# Varying an antibody Fv against bacterial cytidine deaminase

The target was a bacterial cytidine deaminase: MAGIDRLNDDELIKEALRVLGNAYAPYSRFPVGAVVETEVGVFEGVNVENASYGLTICAERIAIGAAVTAGAREVRTVAVASTSSPPASPCGACRQVIAEFGGGARVLLVNQRGERVETSIEALLPDSFSFDPPPAREGGRS

The starting Fv, numbered sequentially along each chain: VH: QVQLVQSGAEVKKPGASVKVSCKASGYNFTSGQIHWVRQAPGQGLEWMGYILISSNLTKYNEKFRGKATMTSDTSASTAYMELSSLRSDDTAVYYCARETVEGNGMDYWGQGTTVTVSS VL: DIVMTQSPSTLSASVGDRVTITCKASQDIIDWLAWYQQKPGKAPKLLISDADSLASGVPSRFSGSGSGTEFTLTISSLQPDDFATYFCQQALGTPLTFGQGTKLEIK

Predicted starting complex, target first:
Amino acid sequence: MAGIDRLNDDELIKEALRVLGNAYAPYSRFPVGAVVETEVGVFEGVNVENASYGLTICAERIAIGAAVTAGAREVRTVAVASTSSPPASPCGACRQVIAEFGGGARVLLVNQRGERVETSIEALLPDSFSFDPPPAREGGRS
Amino acid sequence: QVQLVQSGAEVKKPGASVKVSCKASGYNFTSGQIHWVRQAPGQGLEWMGYILISSNLTKYNEKFRGKATMTSDTSASTAYMELSSLRSDDTAVYYCARETVEGNGMDYWGQGTTVTVSS
Amino acid sequence: DIVMTQSPSTLSASVGDRVTITCKASQDIIDWLAWYQQKPGKAPKLLISDADSLASGVPSRFSGSGSGTEFTLTISSLQPDDFATYFCQQALGTPLTFGQGTKLEIK
């Protein structure tokens, strides 16, 4: 991504709030927008609900999916916008997905009233499941 | 004194392209967004998209994706919008407008650039 | 897309009158609503942002109110300079969208 400068926190928050208006949340009526900043650029997502709630995809995962599709491997900052007070935190599944790509990621939580909470994925998931990539392949089957 | 000064009127044939410029002064050009808004003769306002100058992040109204290309040159404090494959229904006044990170409205507008497409 | 519907489309009034223009959003936009004034041959001018925040240099006879899906622009005592077309615009969801406009004419 030639020529991409980092967005500051206020820009990330504004983009997350603006994308929230595109969420598909007819069942919960709880729209969520997310913007992730990565080493290759900025990507966005909104929650996409399904009548079968197990098929619902959260905003953070959609944003990270878009980022990884574009070649990202390092999530640096995640901004999450919601309508709740205090601003909603990522669910447990989304925390695990964020941690996979950015164990030091900053997490900015915001709502439409301008309330903000800054935290980190490390703070949100202190006992996260972590799985080091397998070491280089060794000879032979066991 | 924030000011956005646009390039002059253009008359084009169908199928041509046009690139409209929007030169900013009086503020830090890299802070905030430049929006493009069109107004066809006798019609209301239609949002085309914006560019976030600090990162070159662009958002397009899907109606104009592939038709409009928004870019910027920070060394010249200038935003650009190029329209390709012009048709007669692209005849309109095209405005650039600033939106700050803190604001939720376009607080300063260029004077407009009239693009006329006629055979 | 979030559809913004203004009413009325045309409003006739006299200098000194109090007028209101209504804007309805097809979904909740909180208070992310702007009002613009446009005179013929001129660029739009921001009057109000965030539903009720008066832009710099705009006369205090202009005011905005509302939240969620219904918003109003009020001019408390019309002046000759106020005869123009007024647009609302939601700033929350993309694409950003404008109302169709309200033309305020001298009676």

All structures and outcomes were computed rather than measured, with each shift in binding reflecting how a structure prediction model rated that variant's interface.

## Round 1: Heavy-chain L52->N and V101->Y

With heavy-chain L52->N and V101->Y, the variant ranked far worse than the starting design, which remained the reference. L52 had rested against target L7 and E11, while V101 lay against D10 and E11 and hydrogen-bonded through its backbone to K14. Two aliphatic contacts were altered at once, and the variant could not be placed reliably, so their separate effects were unclear.

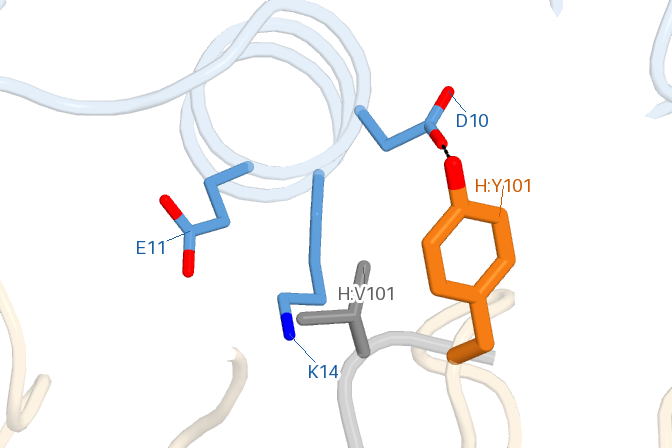
Heavy-chain V101->Y near target D10, E11 and K14, with the old side chain gray, the new one orange and target residues blue. Each close-up shows one of several predicted models, with close polar atoms joined by dashes; the discussion ignores those that don't recur across predictions.

## Round 2: Light-chain G93->E

Light-chain G93->E sent computed binding sharply down. The glycine had only grazed target R18, G21 and N22. Although glutamate might have paired with R18, no dependable binding geometry emerged. The loop probably lacked room for a side chain or needed glycine's backbone freedom.

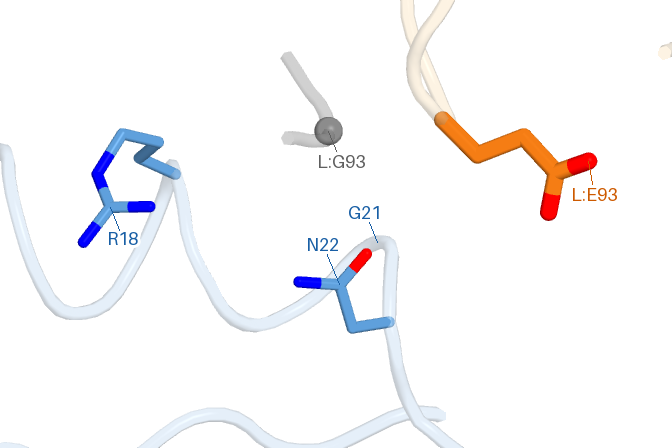
Light-chain G93->E beside target R18, G21 and N22.

## Round 3: Heavy-chain G32->L and light-chain T94->S

After heavy-chain G32->L and light-chain T94->S, the modelled interface deteriorated severely. G32 had brushed target E11, and T94 had leaned on R18 while hydrogen-bonding to N22. Leucine may have crowded its site, or serine may have missed threonine's methyl group, but the new complex was too uncertain to tell.

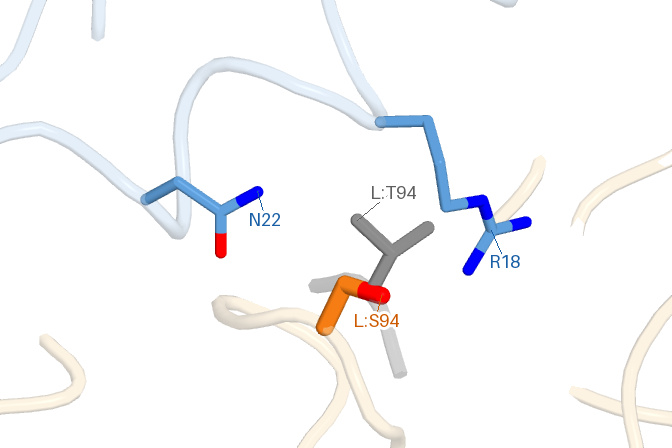
Light-chain T94->S with target R18 and N22.

## Round 4: Heavy-chain N104->D

The heavy-chain N104->D variant ranked far worse. N104 had made slight contact with target K14 and R18, seemingly good partners for aspartate, yet the variant had no reliable placement. Heavy-chain E99 already formed salt bridges with both, so a second acid may have disturbed that arrangement.

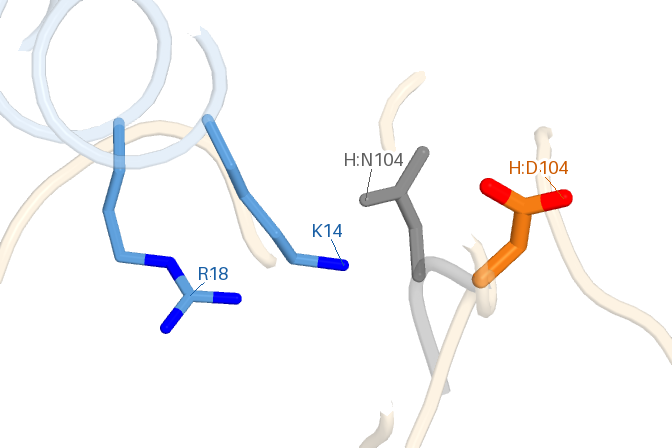
Heavy-chain N104->D near target K14 and R18.

## Round 5: Light-chain L92->W

Computed binding went down steeply with light-chain L92->W. Leucine had fitted against target G21, where the absence of a side chain allows close approach. Tryptophan's double ring may have been too large, though the prediction did not settle its position.

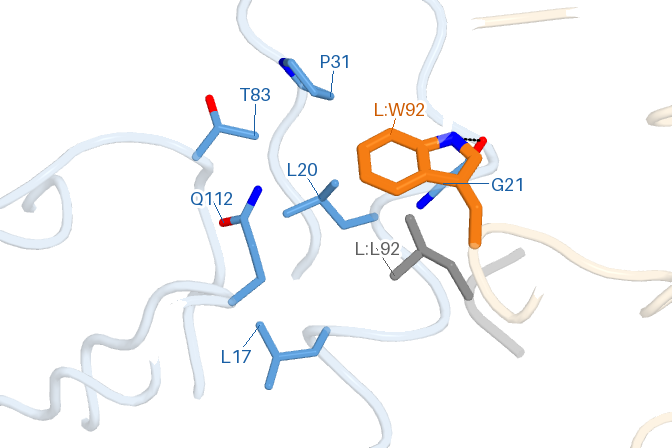
Light-chain L92->W among target L17, L20, G21 and Q112.

## Round 6: Heavy-chain L52->N

Made alone, heavy-chain L52->N also ranked far worse, leaving the binding geometry unresolved. Asparagine is close to leucine in size but polar, which suggested that the contact with target L7 and E11 relied on nonpolar surface. This change was enough to produce a loss like that of round 1, so the effect of V101->Y remained unknown.

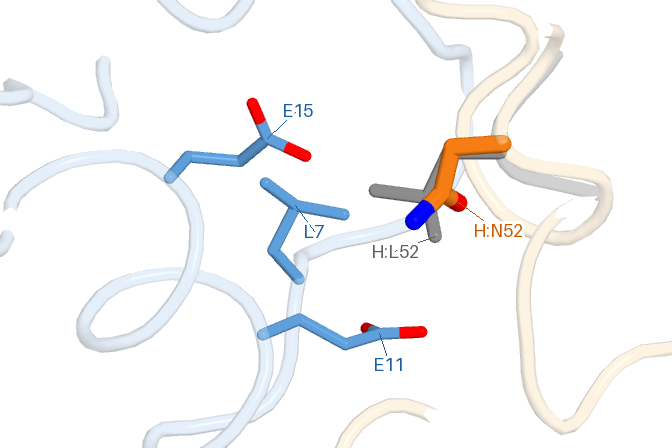
Heavy-chain L52->N beside target L7, E11 and E15.

## Round 7: Light-chain I30->F

Light-chain I30->F improved the modelled interface and gave a new reference. Isoleucine had packed only against target Q112, whereas phenylalanine kept that contact and also reached L20 and T83. The longer, flat side chain apparently covered nonpolar surface beyond isoleucine's reach.

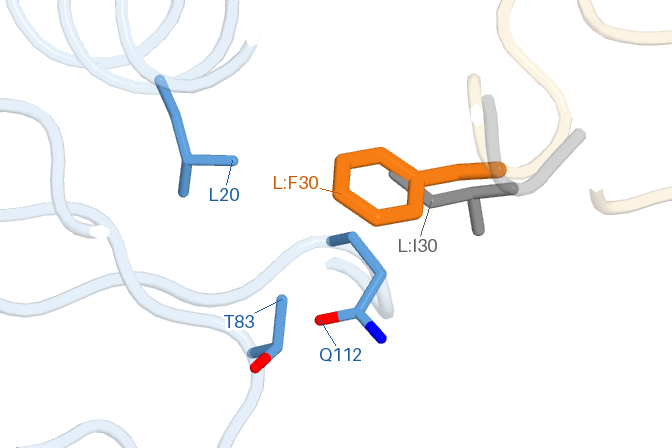
Light-chain I30->F with target L20, T83 and Q112.

## Round 8: Heavy-chain S55->A and T58->I

Together, heavy-chain S55->A and T58->I ranked better, and both were carried forward. Neither old residue had touched the target consistently in the reference. Afterward, A55 just reached target V42, I58 still had no stable contact, and heavy-chain E99 gained packing against K14. These small differences did not clearly explain the gain or assign it to either change.

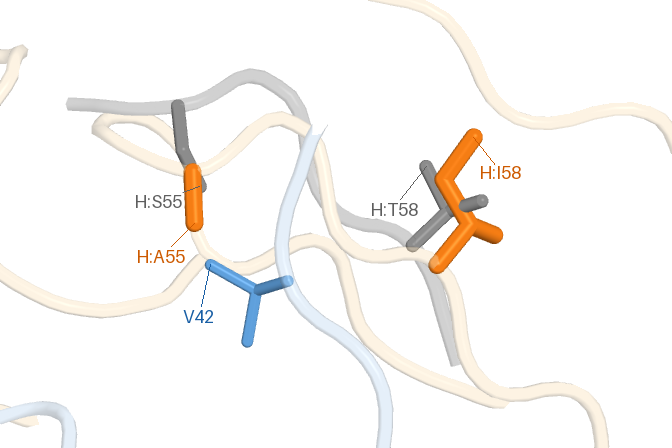
Heavy-chain S55->A and T58->I, shown with target V42.

## Round 9: Heavy-chain Y50->E and light-chain A91->D

Heavy-chain Y50->E combined with light-chain A91->D brought computed binding down. Y50 had lain against target E15 and R18 and hydrogen-bonded to E15, while the A91 backbone had bonded to R18. Both new acids formed salt bridges with R18, but E50 also put negative charge beside E15. Heavy-chain G32 and Q33 lost hydrogen bonds to E11 and R18, respectively. Repulsion and the disrupted network probably outweighed the new ion pairs.

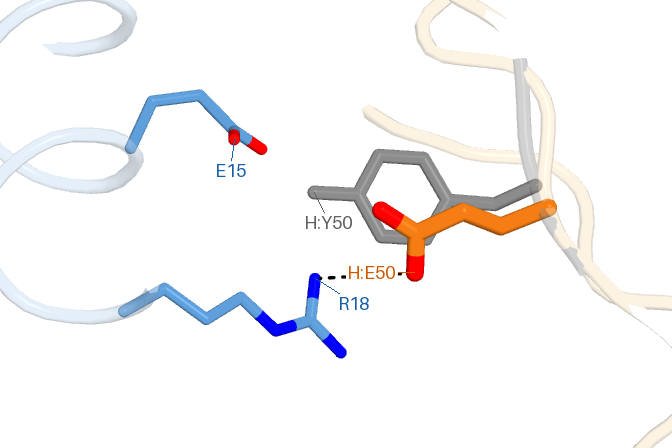
Heavy-chain Y50->E near target E15 and R18.

## Round 10: Heavy-chain A55->S and light-chain W32->F

The modelled interface deteriorated greatly with heavy-chain A55->S and light-chain W32->F. Tryptophan had covered target L17 and R18, but the smaller phenylalanine met Q112 instead. Position 55 traded a faint contact with V42 for faint ones with I4, R6 and L7. The same G32 and Q33 hydrogen bonds disappeared, and heavy-chain E102 approached the like-charged target D10. The Fv seemed to have shifted, possibly for want of the larger ring, although neither change was tested alone.

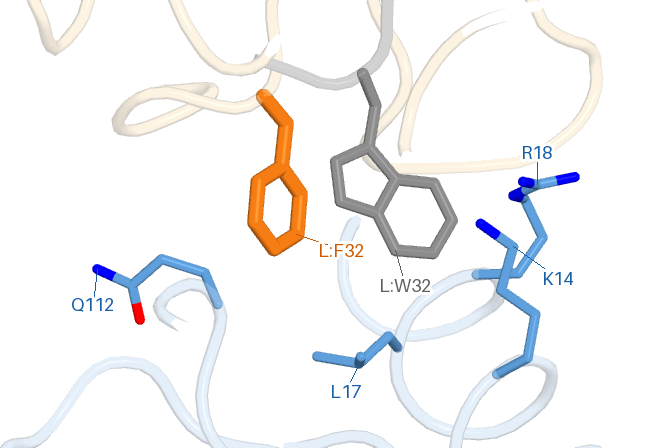
Light-chain W32->F among target K14, L17, R18 and Q112.

## Round 11: Heavy-chain V101->K

Heavy-chain V101->K ranked far worse. Valine had sat against target D10 and E11, whose charges might have welcomed lysine, but no trustworthy complex resulted. The site seemed to suit a compact, branched side chain more than a long, charged one.

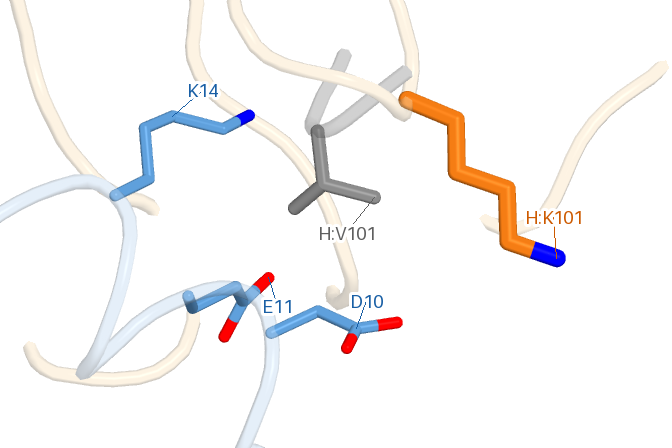
Heavy-chain V101->K beside target D10, E11 and K14.

## Round 12: Heavy-chain Y50->H and V101->H

With heavy-chain Y50->H and V101->H, computed binding went far down. Neither histidine could be located with confidence. The first may have been too short to reproduce tyrosine's contacts with target E15 and R18, and the second too bulky or polar to replace valine against D10 and E11.

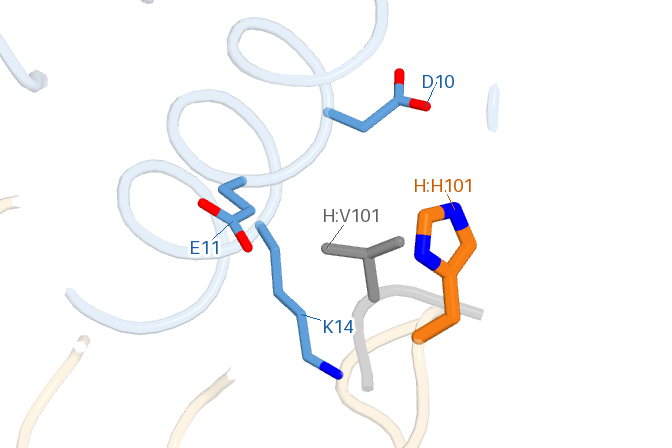
Heavy-chain V101->H, laid onto the earlier design's pose, with target D10, E11 and K14.

## Round 13: Heavy-chain G103->N and light-chain L92->F

Heavy-chain G103->N and light-chain L92->F left the ranking essentially unchanged, and neither was kept. N103 preserved the backbone hydrogen bond to target K14. F92 retained G21 and added L20, but light-chain F30 lost its own L20 contact and Q27 lost its bond to the G21 backbone. Unlike tryptophan, phenylalanine appeared to fit, though it mostly redistributed contacts.

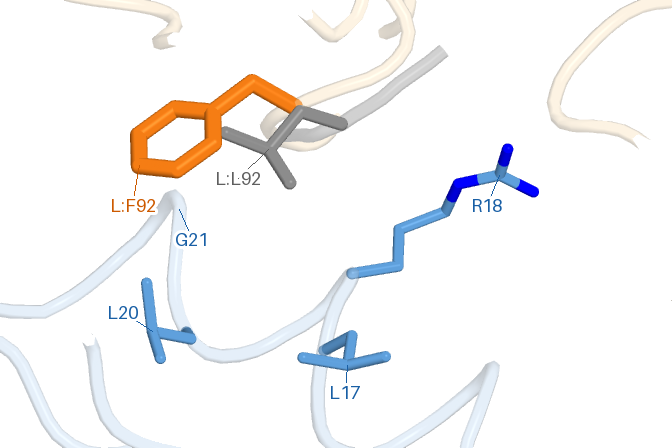
Light-chain L92->F near target L17, R18, L20 and G21.

## Round 14: Heavy-chain T30->P and S54->Y

Computed binding held about level after heavy-chain T30->P and S54->Y, so the reference stood. Proline gave up threonine's marginal contact with target E11. Tyrosine exchanged serine's hydrogen bond to E11 for one to the N8 backbone and spread over N8, E11 and L12. The added packing may merely have offset the losses.

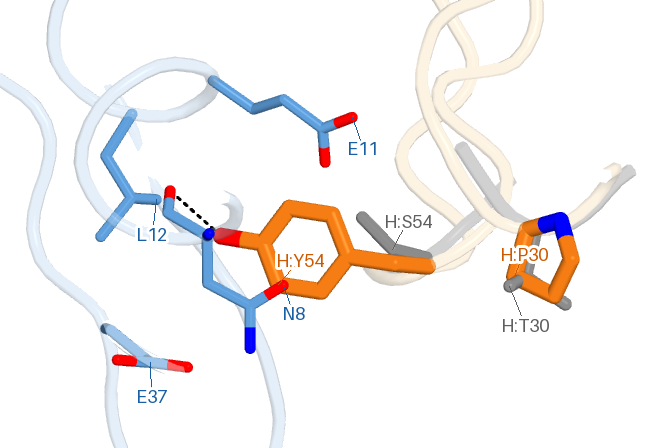
Heavy-chain S54->Y and T30->P with target N8, E11, L12 and E37.

## Round 15: Heavy-chain A55->W and light-chain A91->G

With heavy-chain A55->W and light-chain A91->G, computed binding went up, and this variant became the reference. Where A55 had scarcely reached target V42, tryptophan lay across N8, L12, E37 and V42 and hydrogen-bonded to E11. G91 kept the backbone bond to R18, and light-chain W32 gained contact with K14. The indole's broad face and NH donor offered the likeliest explanation, but glycine may have contributed.

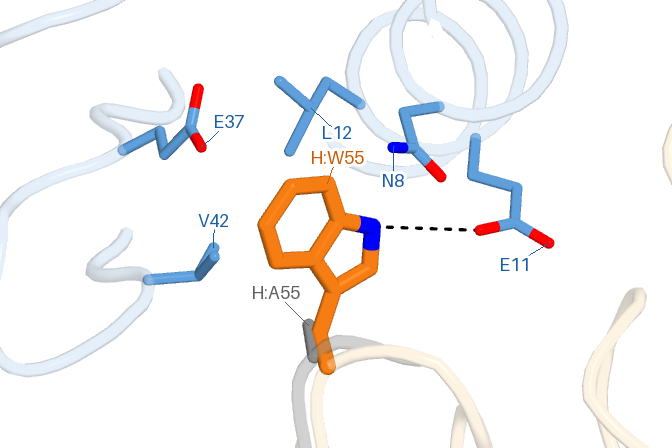
Heavy-chain A55->W among target N8, E11, L12, E37 and V42.

## Round 16: Heavy-chain S31->Y and light-chain G91->P

Pairing heavy-chain S31->Y with light-chain G91->P gave a variant that ranked worse. S31 had skimmed target E11, whereas tyrosine rested on L7, and P91 retained the backbone bond to R18. However, heavy-chain K59 lost packing against E44, as did light-chain W32 against K14. Proline's rigid ring may have displaced its neighbors, though an effect of tyrosine could not be excluded.

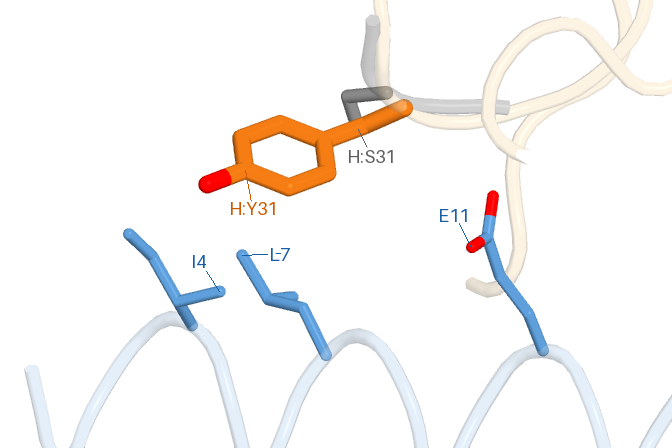
Heavy-chain S31->Y near target I4, L7 and E11.

## The final design and what the target favored

The round 15 design was the best overall, ranking far better than the start with a confidently predicted interface. It carried heavy-chain S55->W and T58->I and light-chain I30->F and A91->G.

Its sequence was: VH: QVQLVQSGAEVKKPGASVKVSCKASGYNFTSGQIHWVRQAPGQGLEWMGYILISWNLIKYNEKFRGKATMTSDTSASTAYMELSSLRSDDTAVYYCARETVEGNGMDYWGQGTTVTVSS VL: DIVMTQSPSTLSASVGDRVTITCKASQDIFDWLAWYQQKPGKAPKLLISDADSLASGVPSRFSGSGSGTEFTLTISSLQPDDFATYFCQQGLGTPLTFGQGTKLEIK

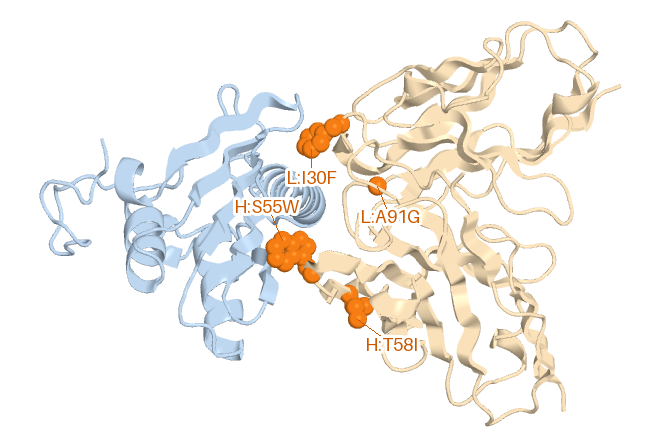
The whole final complex, with the target pale blue, the binder pale orange and side chains that differ from the start as orange spheres.

The predictions favored a polar network along the target helix bearing E11, K14, E15 and R18. Heavy-chain E99 supplied an acid for K14 and R18, K59 a base for E15 and E44, and Q33, Y50 and S54 hydrogen-bonding side chains. Light-chain T94 bonded to target N22 farther along.

Around this network, they favored aliphatic residues at heavy-chain 52 and 101, and aromatic rings where there was surface to cover: light-chain F30 on target L20, T83 and Q112, light-chain W32 on K14, L17 and R18, and heavy-chain W55 on the patch around L12 and V42. The best designs kept small residues at heavy-chain 32 and light-chain 91 and 93, though only 93 was tested alone.

The predictions disfavored extra acids around target R18, asparagine at heavy-chain 52, lysine at heavy-chain 101 and tryptophan at light-chain 92. Opposite charge alone was a poor guide, and added bulk tended to rank better when it reached new surface while preserving existing contacts.